Minibinder variants against a Bacteroidales transposase IS200-like domain-containing protein

The target is a transposase IS200-like domain-containing protein from Bacteroidales.

Target sequence: MEALGNIYHLIFQTRDFGVAIPPLHRDEFFDAIALLFSNRHCPVYAVRGDMHHVHILTEIPLRKNVKKLIEKIKNISCFRAAGILDMERFGGWLKCCLSFIVERDRLPFWVDYIEQQDTIHSKMSWMQEKRQFMNYNLF

Starting binder sequence: SISDLKVKNFWDFSKKAAYIVKENRDSKSREELKEILKILAREYYKDDPYADEDSVNSLVDDILDFALN

All structures here are computed, so every effect on binding is a prediction rather than a measurement.

The first variant changes binder Asp62 to Ala in helix 3, where the aspartate lies against target Lys72 and forms a salt bridge with it. The result is a large predicted loss relative to the starting design, which remains the current lead. The variant has no reliable placement on the target, suggesting that the charge pair helps anchor helix 3.

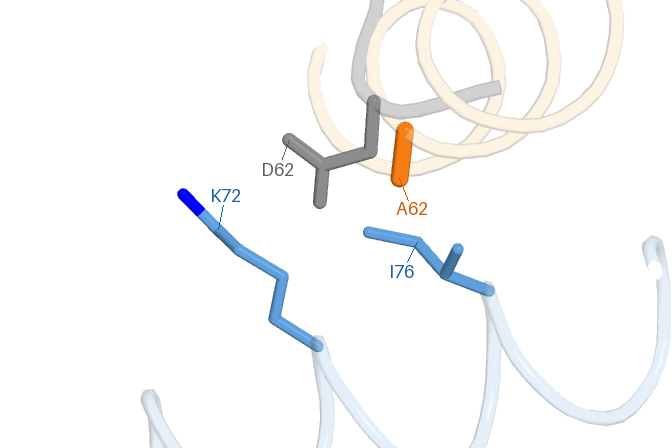
Asp62 to Ala, overlaid on the earlier design's pose, with the old side chain gray, the new one orange, and target Lys72 and Ile76 blue. Throughout, dashed lines are the polar contacts of just the one model drawn; the text counts only contacts that most of the models share.

Binder Ala67 to Phe enlarges a helix 3 residue that touches target Phe79. This gives a predicted loss. The new ring finds no lasting contact, and the binder shifts: helix 1 picks up contacts, including one with target Arg15, while its Trp11 leaves target Phe90 and Gly91. The ring probably cannot fit where the methyl group sat.

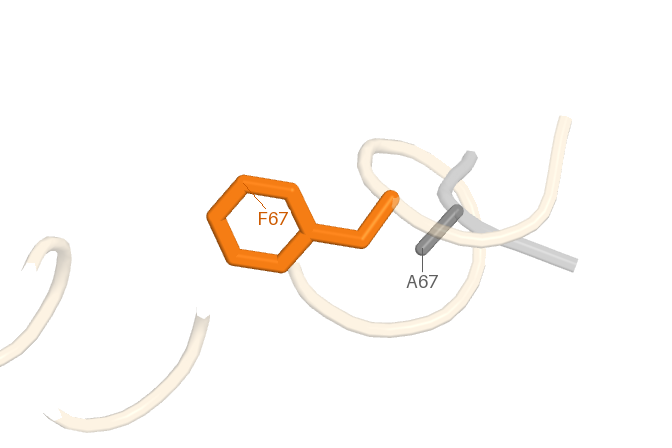
Ala67 to Phe, with the old binder overlaid on the new pose.

In helix 1, binder Phe10 to Ala trims a side chain that rests on target Asn75 and Cys78. A predicted loss follows. Alanine only grazes those residues. Binder Ser14 and Tyr44 gain hydrogen bonds to the target, but binder Trp11 loses target Met87, and binder Ala18 and Val21 lose target Phe79. Bulk at position 10 may help seat the whole helix.

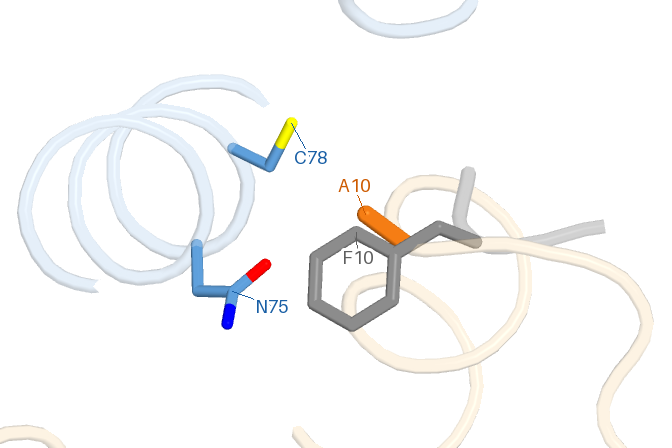
Phe10 to Ala, beside target Asn75 and Cys78.

Binder Phe10 to Met replaces the same ring, against target Asn75 and Cys78, with a flexible chain. It brings a predicted gain, and this variant becomes the current lead. Methionine keeps the same partners, so the advantage may lie in a hydrophobic side chain that fills the space while adapting better to its shape.

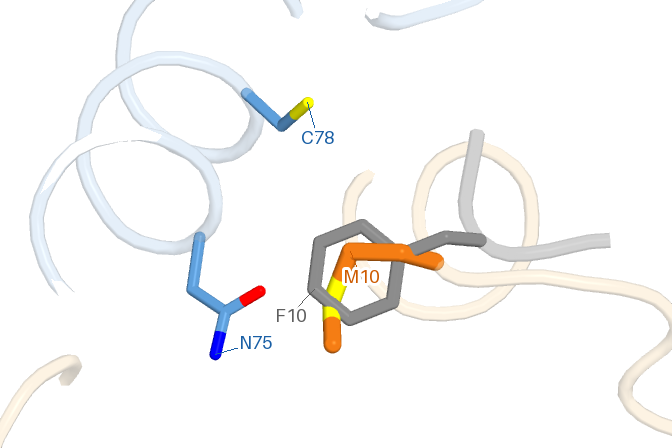
Phe10 to Met, beside target Asn75 and Cys78.

With Met10 in place, binder Lys16 to Tyr alters a helix 1 position that has no consistent contact with the target. The outcome is a predicted gain, and Tyr16 joins the current lead. Tyrosine makes no consistent contact either, so the interface contacts do not explain the result.

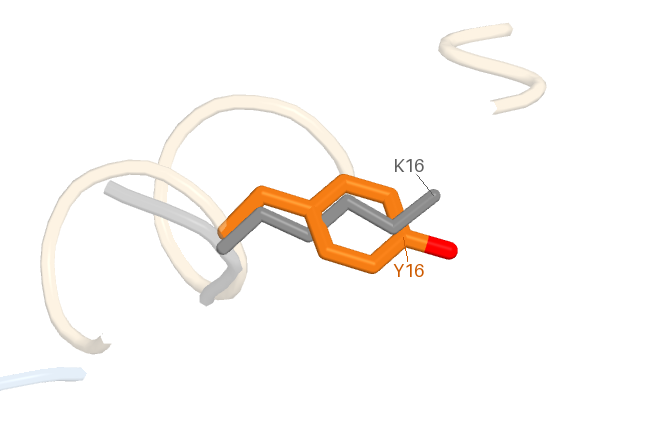
Lys16 to Tyr, with no target residue near enough to show.

Binder Trp11 to Tyr puts a smaller aromatic group in helix 1, where tryptophan spans target Ala81, Ala82, Met87, Phe90, Gly91 and Gly92. The predicted loss is large. Tyrosine touches target Ala82, Met87 and Glu88 and hydrogen-bonds to Asp86, but gives up the rest of the patch. The new bond apparently cannot replace the broad coverage of the indole ring.

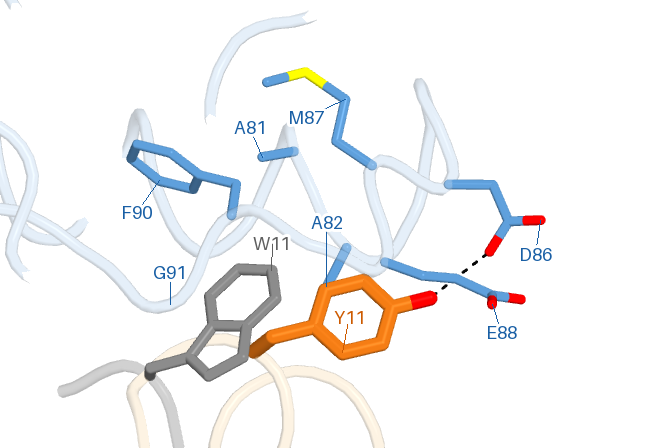
Trp11 to Tyr, among target Ala81, Ala82, Asp86, Met87, Glu88, Phe90 and Gly91.

Binder Ser14 to Tyr changes a helix 1 residue that, in the current lead, touches target Cys78 and hydrogen-bonds to the backbone of target Phe79. This variant shows a large predicted loss, and its position on the target is uncertain. A site so near the target backbone probably suits serine's short reach and leaves little room for a ring.

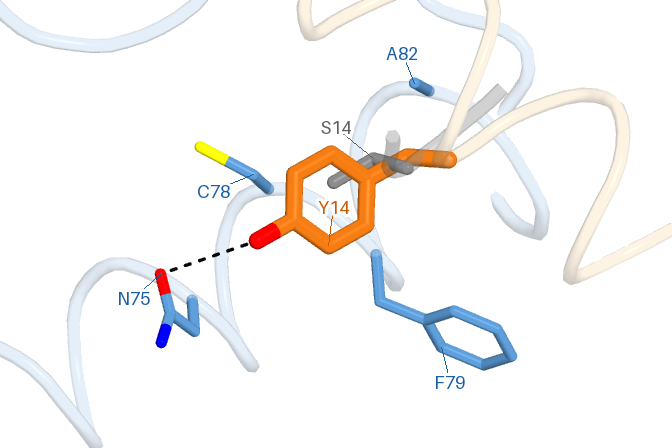
Ser14 to Tyr, with target Asn75, Cys78, Phe79 and Ala82.

Binder Ala17 to Ile adds hydrophobic bulk where helix 1 meets target Phe79. It produces a large predicted loss. Isoleucine still touches Phe79, and binder Trp11 gains target Cys78, but binder Val21 loses Phe79 and binder Asp62 no longer lies snugly against target Lys72. The branched side chain may wedge the surfaces apart.

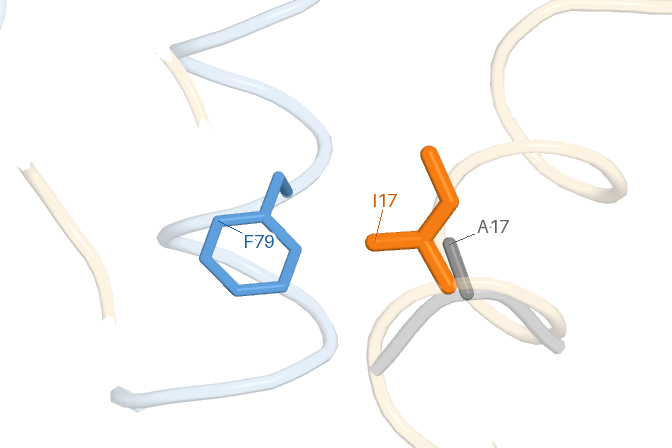
Ala17 to Ile, next to target Phe79.

Binder Trp11 to Asn substitutes a small polar group for the ring that covers target Ala81, Ala82 and the loop around Phe90. A large predicted loss results, with no dependable bound arrangement. Taken with the tyrosine variant, this suggests that the patch needs a wide, mostly nonpolar surface.

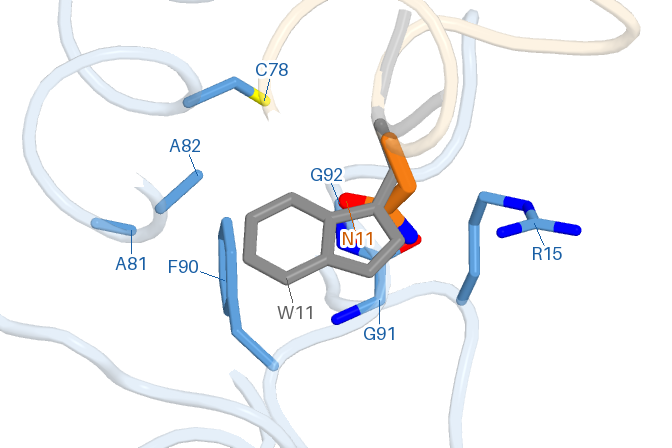
Trp11 to Asn, overlaid on the earlier design's pose, with target Arg15, Cys78, Ala81, Ala82, Phe90, Gly91 and Gly92.

Binder Lys15 to Ala removes a charged helix 1 side chain that only brushes target Ala82. The edit comes out as a predicted loss. Alanine brushes Ala82 too, and binder Trp11 adds a contact with target Cys78, so the contacts offer no clear cause. Lysine's charge may contribute from a distance.

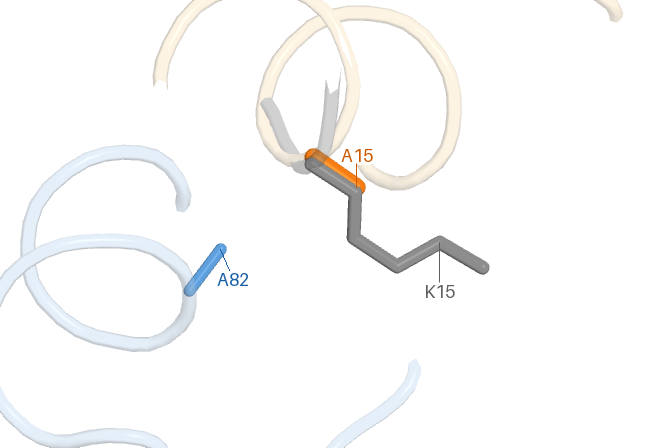
Lys15 to Ala, near target Ala82.

In helix 3, binder Ile63 to Thr makes a residue lying against target Phe79 smaller and more polar. The variant takes a large predicted loss and cannot be placed on the target with confidence. Threonine keeps the branching near the backbone, so the likely problem is reduced hydrophobic surface and a hydroxyl beside the target's ring.

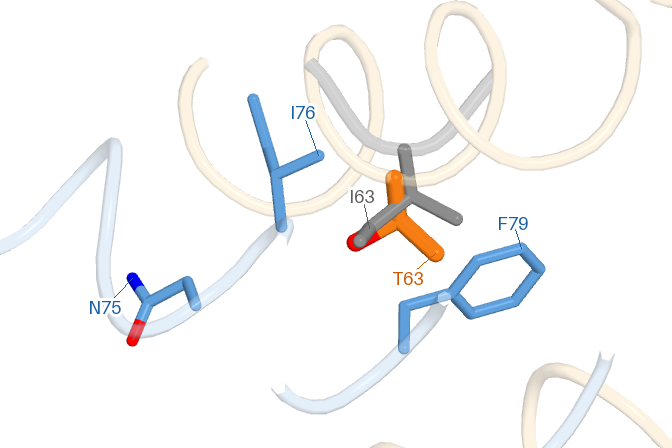
Ile63 to Thr, overlaid on the earlier design's pose, with target Asn75, Ile76 and Phe79.

Binder Ile63 to Leu moves the branch point of that same side chain on target Phe79. Here there is a predicted loss, milder than with threonine. Leucine holds on to Phe79 and also reaches target Ile76, while binder Trp11 gains target Cys78. Isoleucine's exact shape seems to matter more than the added contacts.

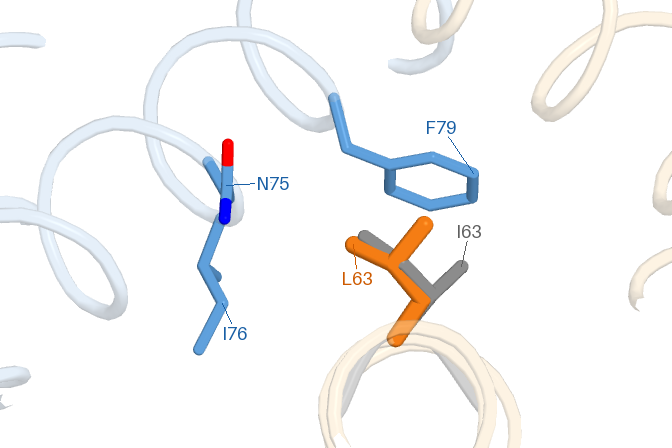
Ile63 to Leu, with target Asn75, Ile76 and Phe79.

Binder Ala17 to Lys places a long, charged chain where a methyl group meets target Phe79. The prediction is a large loss. Lysine has no stable target partner, and the binder adopts a different pose. As with isoleucine at this position, lack of room is a plausible cause, perhaps compounded by the cost of burying a charge.

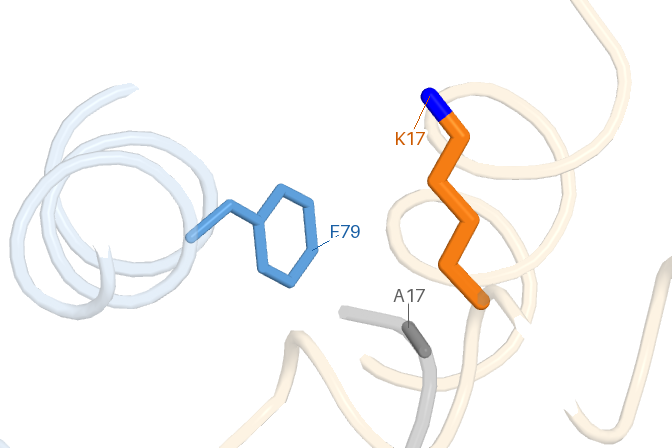
Ala17 to Lys, with target Phe79.

Binder Ala67 to Lys makes the same substitution in helix 3, at another contact with target Phe79. It too gives a large predicted loss. Lysine makes no lasting contact and the binder shifts, with its Lys8 meeting target Arg15 and its Asn9 and Met10 meeting target Gly91. Binder Trp11 loses target Ala81, Ala82 and Phe90, which suggests that a poor fit in helix 3 can unseat helix 1.

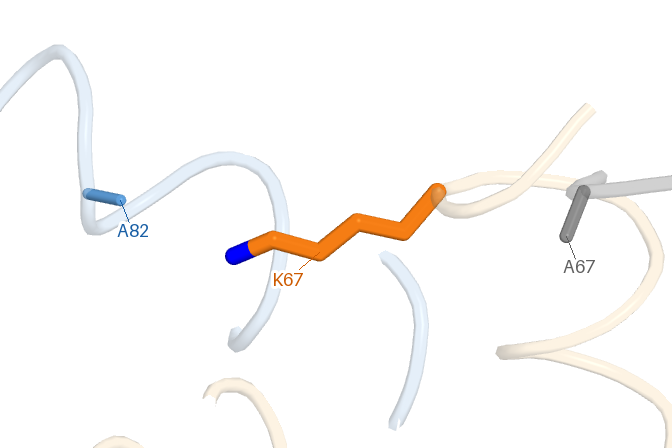
Ala67 to Lys, with the old binder overlaid on the new pose and target Ala82 shown.

Binder Ala67 to Val is a smaller, nonpolar enlargement of the contact with target Phe79. The predicted loss is again large. Valine stays on Phe79, but binder Trp11 loses target Ala81, a modest change that does not fully explain the result. Every larger residue tried here fares worse than alanine, pointing to a tight site, though the penalty does not simply track size.

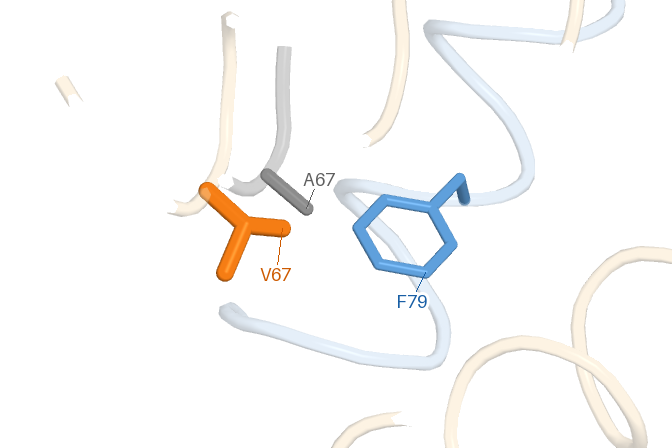
Ala67 to Val, next to target Phe79.

Binder Phe66 to Tyr adds a hydroxyl to the helix 3 ring that sits among target Ile76, Phe79, Arg80 and Ile84. This yields a predicted gain, and the current lead now carries Tyr66 alongside Met10 and Tyr16. Tyrosine retains those contacts, reaches target Leu36 and hydrogen-bonds to Arg80. The benefit likely comes from adding a polar interaction while preserving the aromatic fit.

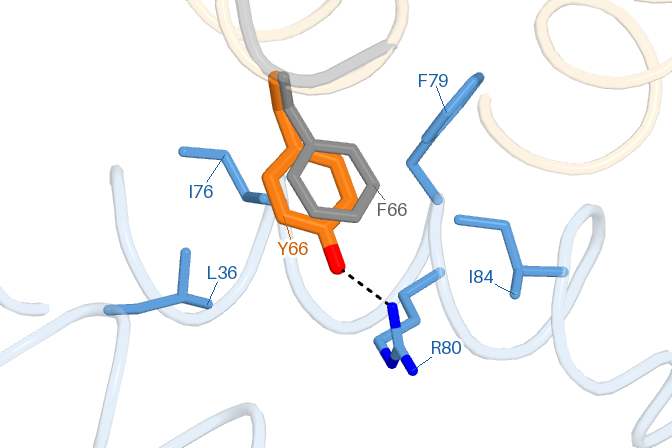
Phe66 to Tyr, among target Leu36, Ile76, Phe79, Arg80 and Ile84.

Binder Lys15 to Glu reverses the charge of the residue that grazes target Ala82. A large predicted loss follows. Glutamate has no consistent target contact, and the binder sits in a different pose. Since removing the positive charge is unfavorable and reversing it is more so, an electrostatic role is plausible, although no direct charged partner appears on the target.

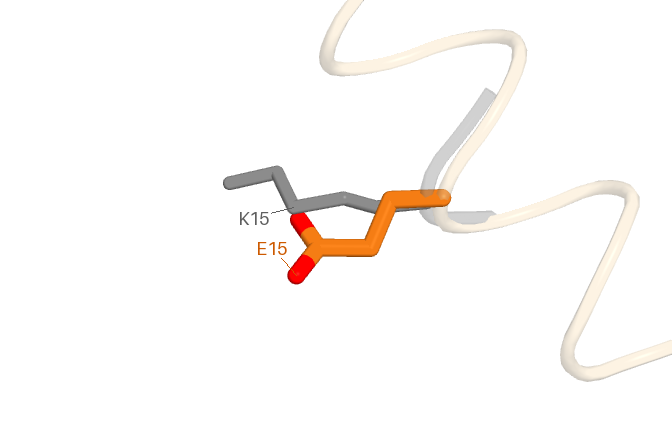
Lys15 to Glu, with the old binder overlaid on the new pose.

The best design overall combines Phe10 to Met, Lys16 to Tyr and Phe66 to Tyr. It shows a large predicted gain over the starting design, and its interface is modeled with confidence.

Final binder sequence: SISDLKVKNMWDFSKYAAYIVKENRDSKSREELKEILKILAREYYKDDPYADEDSVNSLVDDILDYALN

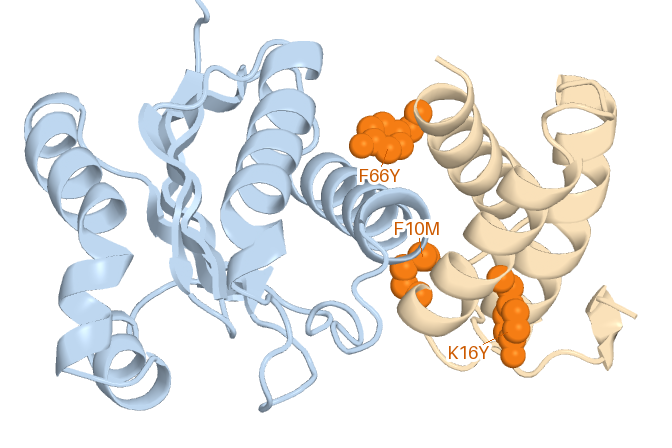
The final complex, with the target pale blue, the binder pale orange and side chains that differ from the start as orange spheres.

The predictions favor a binder that closely surrounds target Phe79 with nonpolar side chains: Ala17, Ala18 and Val21 from helix 1, and Ile63 and Ala67 from helix 3. Beside them, binder Tyr66 combines aromatic contact with a hydrogen bond to target Arg80. They also favor a broad Trp11 across target Ala81, Ala82 and the following loop, a flexible Met10 on target Asn75 and Cys78, a small Ser14 bonded to the target backbone, and an acidic Asp62 paired with target Lys72. Binder Lys15 and Tyr16 are preferred for reasons the contacts leave open.

On these predictions, the binder edits to avoid are added bulk at positions 14, 17 and 67, a smaller side chain at 11, trimming to alanine at 10 or 62, a polar or differently branched residue at 63, and removal or reversal of the positive charge at 15.